Engineer: The target is argininosuccinate lyase from Hyphomicrobiales, possibly just one domain of it. Its sequence: MLTARLLLACTTACVLAATPALAKDRRVDIVNASGYTITNFFASAVDEDSWEEDMLDDDTLKNGETLEADIDDGSDACMYDFKAVFSDGTVLVKRKVNVCEIGTFTFKP

The starting design is a 92-residue minibinder: QLEQRRQRMFEEFQRRLQQLQQQLQQELQQQQQLFSTLQRGPGGGIFTVTFSNRNGRIIRIRFEFDDDDDDDMEDDINKAIRYLREEILQNQ

Co-folded model of the target and the binder:
Amino acid sequence: MLTARLLLACTTACVLAATPALAKDRRVDIVNASGYTITNFFASAVDEDSWEEDMLDDDTLKNGETLEADIDDGSDACMYDFKAVFSDGTVLVKRKVNVCEIGTFTFKP
Amino acid sequence: QLEQRRQRMFEEFQRRLQQLQQQLQQELQQQQQLFSTLQRGPGGGIFTVTFSNRNGRIIRIRFEFDDDDDDDMEDDINKAIRYLREEILQNQ
């Protein structure tokens, strides 16, 4: 049995500097200026088939309040549809909001 | 030309809404007649849909569309009809 151990282990540990992945900024301030309380708020990428979870959970967004929404669905999508349910039972759907380009979205009366 | 495109969108949405009403009538049992109304809001990009039965309003949904000239009208309508169907079924 010939066992030649080469003790020159190439320890070029390439320290791959883990560059932080550049995530798109999809944080949007949702301002309620509608005059009504928003009881539910949803955002879904335009290519998705269904709404995701209510971003208000058990809370509400009263007129004059702002929700700091972080739209993090694990995708790189920029185009989203918004759904808001108002205290009078009306549903509003706003199509094709570019959340990568806006910092604020306002629900108006 | 923009107003003509908005009018074509309204007419097609109305047609598709009638088809949806017929489909839902079949799926939800025949004892209750479904009724739908479509109103075009001011500004031309707002469609308000109300579904109701004899007991009253089931849902009122307001769709706001962009005035984008290069969008696919059919895709916008298809997505809105899908959202509307989902909302009506969830409120049963």

Where does it sit?

Analyst: Its third strand pairs with a target strand running through Val91, Val93 and Arg95. Its second helix lies alongside, reaching target Trp51, Asp81, Lys83 and the loop around Glu48. All structures and binding outcomes here are computed predictions, not measurements.

Engineer: The first trial makes replacements D76Y and Q90W in that helix. Asp76 forms salt bridges with target Arg95 and Lys96, while Gln90 has no stable contact. Is the variant stronger or weaker?

Analyst: Far weaker, by prediction, so the starting design stays. Tyr76 rests against target Arg95, but the bridges vanish, as does binder Glu64's backbone bond to that arginine. Losing the negative charge is the likely cause, though Q90W may contribute.

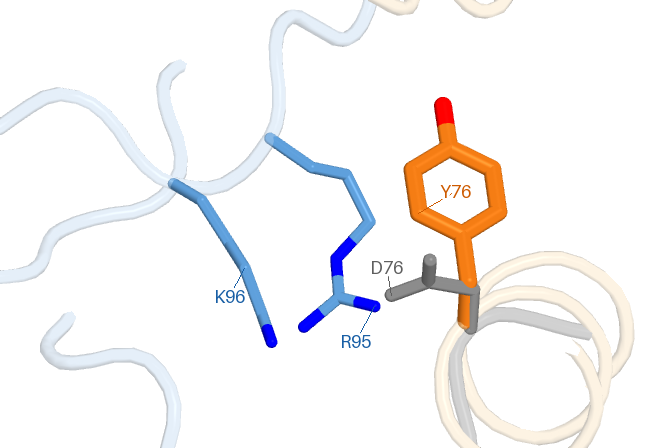
D76Y beside target Arg95 and Lys96, with the old side chain gray, the new one orange and target residues blue. In every panel, a dashed line is a polar contact in that particular model; the discussion ignores those that don't recur across predictions.

Engineer: Strand residue Arg62 pairs with target Val91 and Val93 and touches Leu92. Helix residue Lys79 hydrogen-bonds to the backbone of target Val46 and Glu48 and lies against Arg95. Characterise R62K with K79R.

Analyst: Predicted binding is impaired. Both keep their charge and hydrogen bonds, adding contact with target Thr90 and Val46 respectively, while binder Glu64 leaves target Leu92. These small shifts don't clearly explain the decline.

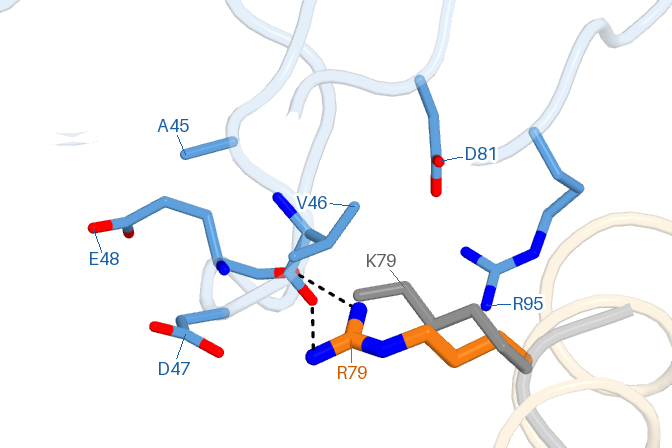
K79R with target Val46, Glu48, Asp81 and Arg95.

Engineer: Ile61, on the strand, touches target Val91, and Asp75, on the helix, grazes target Arg95. Does I61F with D75Q outperform the start?

Analyst: Yes, it is predicted to, and both replacements carry forward. Phe61 spans target Val91 and Val93, while Gln75 remains marginal. The larger ring plausibly buries more hydrophobic surface, although its effect isn't isolated.

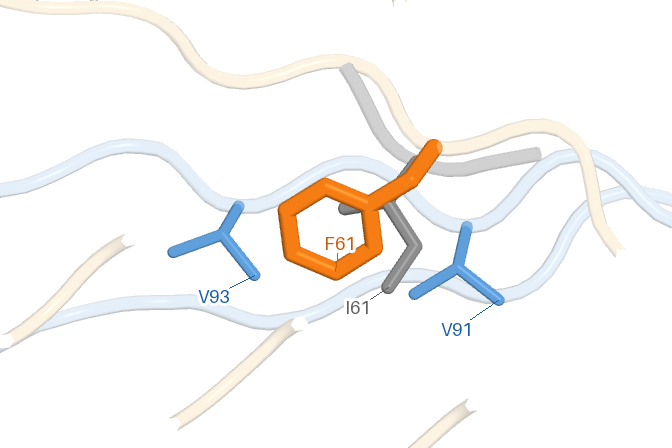
I61F with target Val91 and Val93.

Engineer: F61I takes that ring off the valines. Y83F alters a helix tyrosine that contacts target Trp51 and Val93 and hydrogen-bonds to Asp81. After both, how well does it bind?

Analyst: Probably far less well, with no reliable binding arrangement predicted. Ile61 supported an interface in the starting design, so I suspect the missing tyrosine hydroxyl.

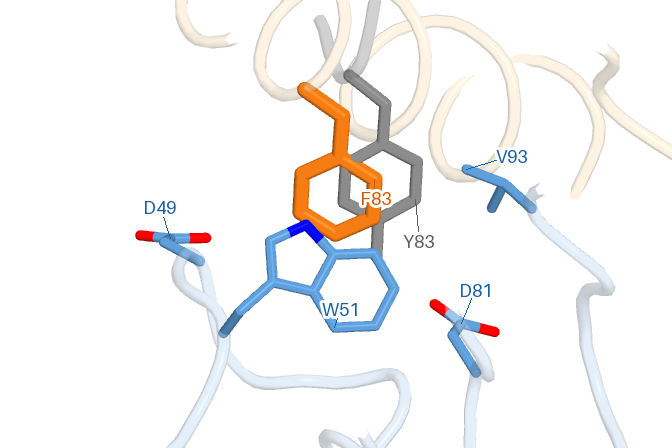
Y83F with target Asp49, Trp51, Asp81 and Val93.

Engineer: Tell me whether R62N with D76A improves affinity. Arg62 pairs with the target strand and touches its Leu92, and Asp76 bridges to target Arg95 and Lys96.

Analyst: No, predicted affinity drops sharply, and the binder's placement is too uncertain to read contacts. Alanine cannot form salt bridges and asparagine generally suits strands poorly, so either could be responsible.

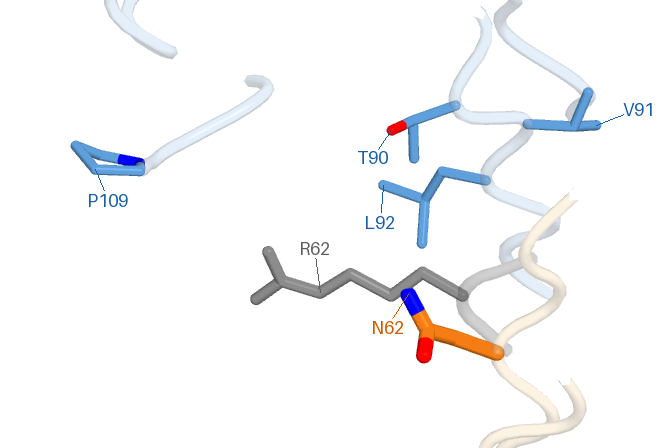
R62N with target Thr90, Val91 and Leu92.

Engineer: Predict how R62T with D66F affects complex formation. Arg62 lies against target Leu92, and loop residue Asp66 currently just brushes target Lys94, Arg95 and Lys96.

Analyst: It is predicted to be disfavoured. Thr62 preserves the strand contacts and Phe66 grazes target Lys94, but binder Arg57 loses its hydrogen bond to target Asp88. Removing an acid near basic residues may hurt, despite a new bridge from binder Glu64 to target Lys94.

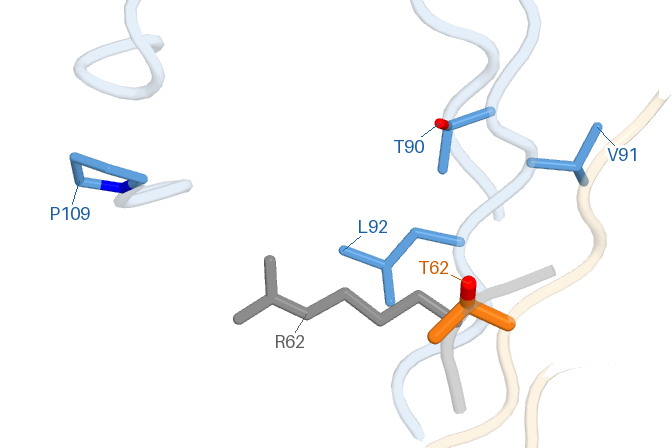
R62T with target Thr90, Val91 and Leu92.

Engineer: D76Y replaces the acid bridging to target Arg95 and Lys96, and K79W the lysine bonding to target Val46 and Glu48. Stronger or weaker than the best design so far?

Analyst: Much weaker in the prediction. Both rings lean on target Arg95, and Trp79 also reaches target Val93, but those bridges and loop bonds disappear. Aromatic bulk seems a poor substitute for these polar interactions.

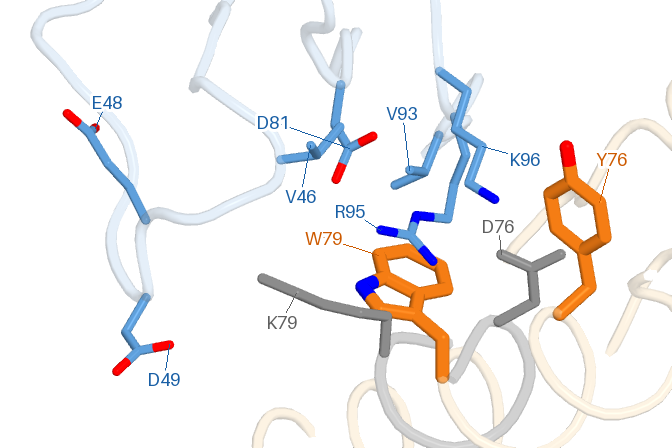
K79W and D76Y with target Val46, Glu48, Val93, Arg95 and Lys96.

Engineer: Phe61 covers target Val91 and Val93, while helix residue Glu87 bridges to target Lys83 and touches Val91. Does F61Y with E87D outperform the best design so far?

Analyst: No, it is expected to underperform badly. Tyr61 still covers the valines, and Asp87 keeps the bridge but leaves target Val91. A hydroxyl in hydrophobic surroundings or the shorter acid may be costly, though the contacts hardly explain so large a fall.

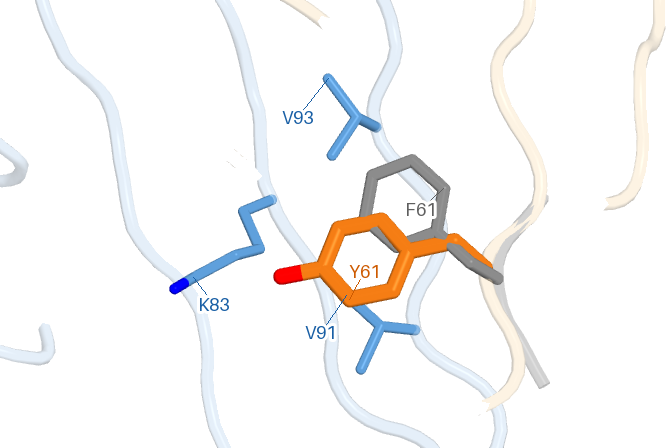
F61Y with target Lys83, Val91 and Val93.

Engineer: F61M changes the same ring over the valines, and Y83E the tyrosine against target Trp51, Asp81 and Val93. How well does it bind afterwards?

Analyst: Probably far less well, as the prediction finds no dependable placement. Glutamate would remove an aromatic surface and bring negative charge near target Asp81, a plausible penalty on top of any from methionine.

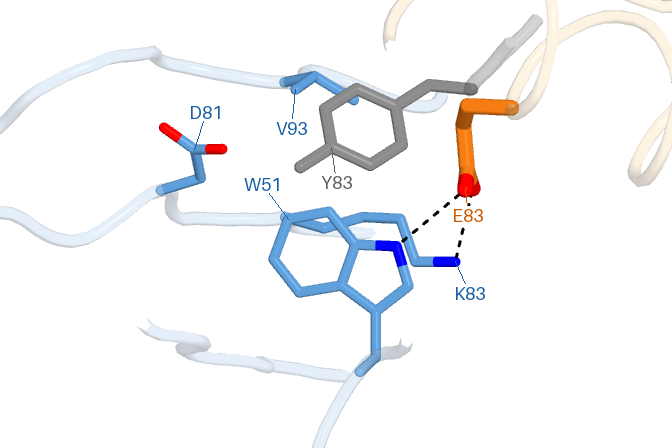
Y83E with target Trp51, Asp81, Lys83 and Val93.

Engineer: Does Q75D with Y83L improve affinity? Gln75 only skims target Arg95, whereas Tyr83 has its ring contacts and its bond to target Asp81.

Analyst: No, computed affinity falls steeply. Asp75 stays peripheral, and Leu83 retains only target Trp51. Binder Lys79 gains a bridge to target Asp81, but that apparently cannot replace the tyrosine's reach and hydroxyl.

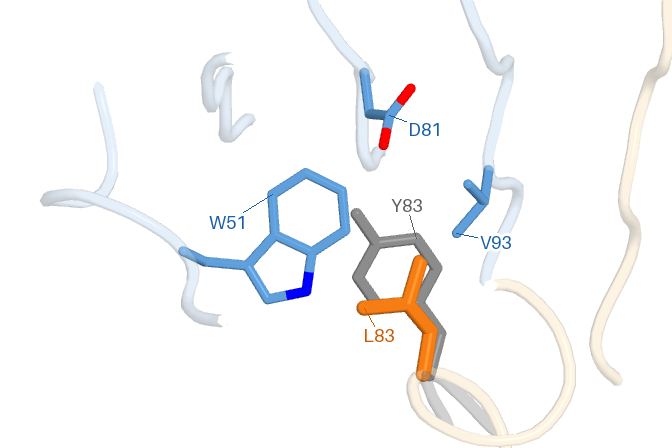
Y83L with target Trp51, Asp81 and Val93.

Engineer: Predict the effect of the loop replacements F65Q and D71N. Phe65 now only grazes target Lys94, and Asp71 has no lasting contact.

Analyst: Complex formation is predicted to be favoured, making this the best design so far. Gln65 settles against target Arg95 and Lys96, and Asn71 hydrogen-bonds to that lysine. Neutral polar side chains may fit this charged edge well, and either could supply the gain.

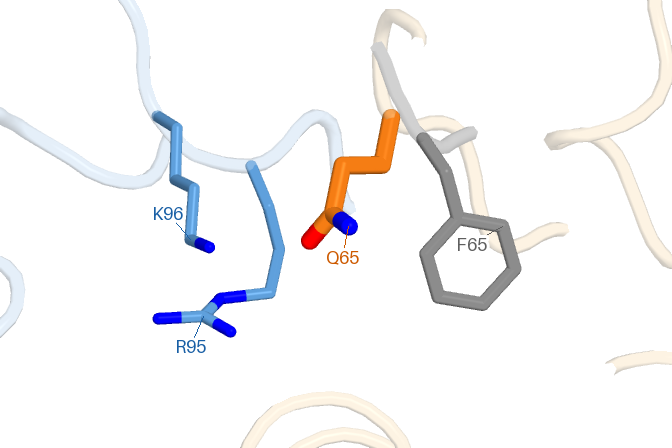
F65Q with target Arg95 and Lys96.

Engineer: In this design, helix residues Gln75 and Ala80 make no consistent target contact. Is Q75E with A80S stronger or weaker?

Analyst: Weaker, as modelled. Both new residues merely brush target Arg95, while binder Phe63 loses contact with it and binder Glu64 loses its backbone bond to it. Serine favours helices less than alanine does, which might unsettle the nearby packing.

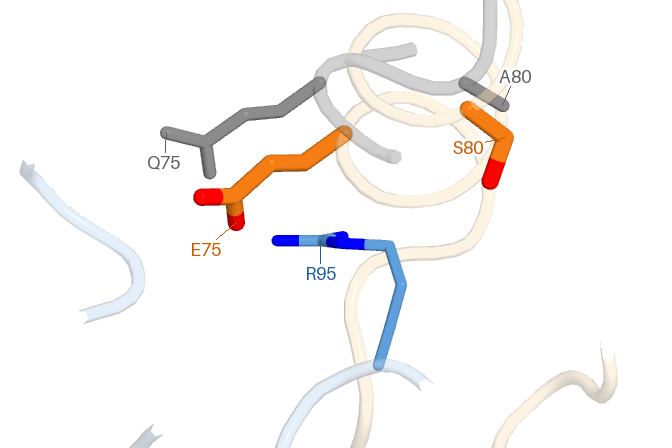
Q75E and A80S with target Arg95.

Engineer: Characterise D66T with E87F. Asp66 now bridges to target Lys94, and Glu87 bridges to target Lys83 while touching Val91.

Analyst: Predicted binding is severely impaired. Thr66 hardly reaches target Lys94, and Phe87 keeps only target Val91. The lost salt bridges are the likeliest reason, though their shares can't be separated.

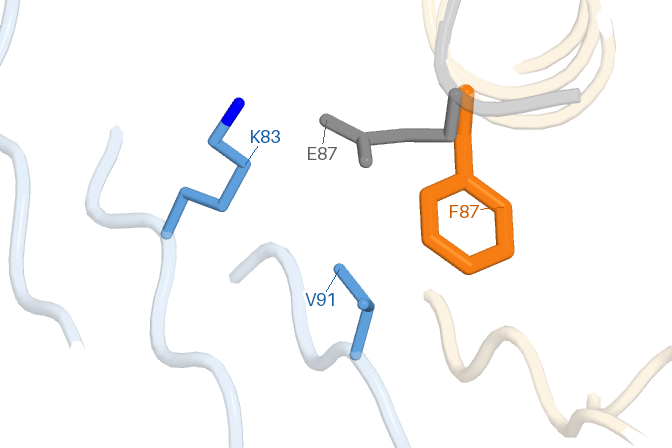
E87F with target Lys83 and Val91.

Engineer: Strand residue Phe63 rests on target Arg95, as does Lys79, which also bonds to the target loop. Does F63H with K79R outperform the best design so far?

Analyst: No, it is predicted to fall far short, with no trustworthy arrangement of the complex. Histidine may be too polar for this position. However, K79R also appears in an earlier setback, so the cause is unresolved.

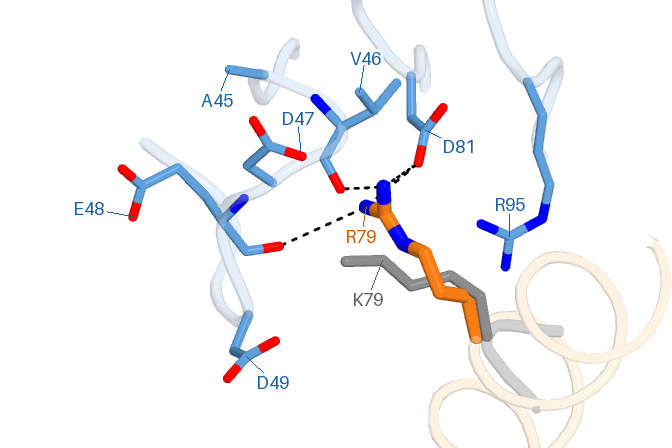
K79R with target Val46, Glu48, Asp49, Asp81 and Arg95.

Engineer: Arg62 and Glu64 both pair with the target strand and touch its Leu92, and Glu64 also touches its Lys94. After R62Q with E64D, how well does it bind?

Analyst: Probably less well, according to the prediction. Backbone pairing survives, Gln62 adds target Thr90, and Asp64 bridges to target Lys94. But Asp64 misses target Leu92, and binder Gln65 leaves target Lys96. Lost packing, or aspartate's poor fit to strands, may outweigh the new bridge.

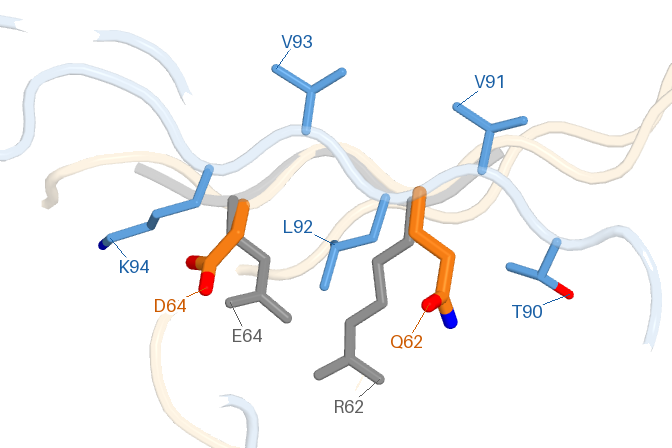
R62Q and E64D with target Thr90, Val91, Leu92, Val93 and Lys94.

Engineer: Tell me whether S52P with Q75E improves affinity. Neither Ser52, in the second strand, nor Gln75 holds a contact with the target.

Analyst: Yes, predicted affinity improves, and both are kept. Pro52 makes no stable contact and Glu75 only skims target Arg95. Binder Arg60 gains a backbone bond to target Gly89 and binder Phe63 regains target Val93, though some other contacts lapse. Since Q75E also appears in a weaker variant, proline may be adjusting the sheet indirectly, but that is uncertain.

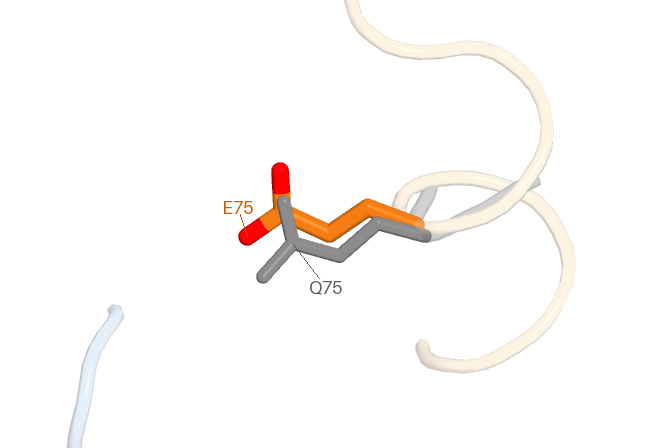
Q75E, with no target residue near enough to be drawn.

Engineer: Predict complex formation for F61V with Q65F. Phe61 covers target Val91 and Val93, and Gln65 lies against target Arg95.

Analyst: It is predicted to be disfavoured. Val61 reaches only target Val91, while Phe65 keeps target Arg95. Binder Glu75 gains a bridge to target Lys96, but the bond to target Gly89 and the bridge to target Lys94 go. Either replacement could be shifting the strand.

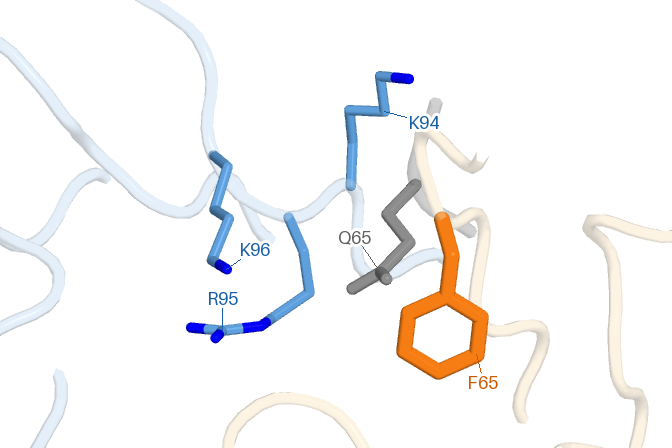
Q65F with target Lys94, Arg95 and Lys96.

Engineer: F61V again replaces the ring over the valines, now alongside T48V, at a second-strand threonine with no regular target contact. Stronger or weaker?

Analyst: Neither. It is predicted to be about on par, and the best design so far stays. Val48 makes no stable contact and Val61 scarcely meets target Val91. Unless T48V compensates, the ring is dispensable here, which points toward Q65F in the previous trial.

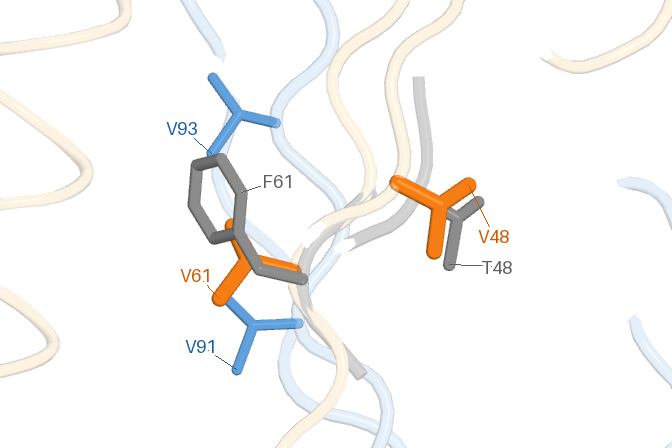
F61V and T48V with target Val91 and Val93.

Engineer: Characterise F63Y with Q65F. Phe63 touches target Val93 and Arg95, and Gln65 touches that same arginine.

Analyst: Modelled binding is impaired. Tyr63 keeps the ring's contacts, but Phe65 loses its hold on the target. That again suggests glutamine suits position 65 better, although the added hydroxyl at 63 could also cost something.

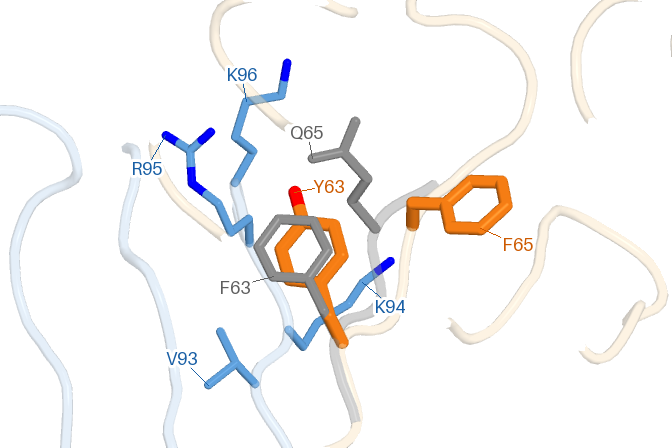
F63Y and Q65F with target Val93, Lys94, Arg95 and Lys96.

Engineer: Which design is best overall?

Analyst: The one carrying S52P, I61F, F65Q, D71N and D75E relative to the start. It is predicted to bind far better, with a confidently modelled interface. Its sequence: QLEQRRQRMFEEFQRRLQQLQQQLQQELQQQQQLFSTLQRGPGGGIFTVTFPNRNGRIIRFRFEQDDDDDNDMEEDINKAIRYLREEILQNQ

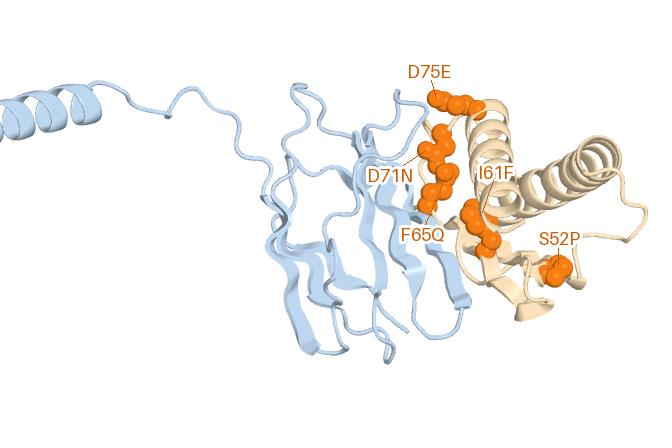
The whole final complex, with the target pale blue, the binder pale orange and side chains that differ from the start as orange spheres.

Engineer: What does this target want from a binder?

Analyst: The predictions favour a strand at binder positions 60 to 64 that pairs with the target backbone from Gly89 to Arg95. Binder Phe61 and Phe63 cover the target's valines, though valine at 61 can be tolerated. Every trial replacing binder Arg62 fares worse, and the following loop does best with polar Gln65 and Asn71.

They also favour acids facing the target's basic residues: binder Asp66 for target Lys94, binder Asp76 for target Arg95 and Lys96, and binder Glu87 for target Lys83. On the helix, Lys79 bonds to the target loop's backbone, Arg82 bridges to target Asp49, and Tyr83 offers a ring to target Trp51 and a hydroxyl to target Asp81.

The predictions argue against trading those acids or Lys79 for hydrophobic groups, replacing Tyr83, or making the rings at 61 and 63 more polar. Because every trial pairs replacements, each preference at a single position remains an inference.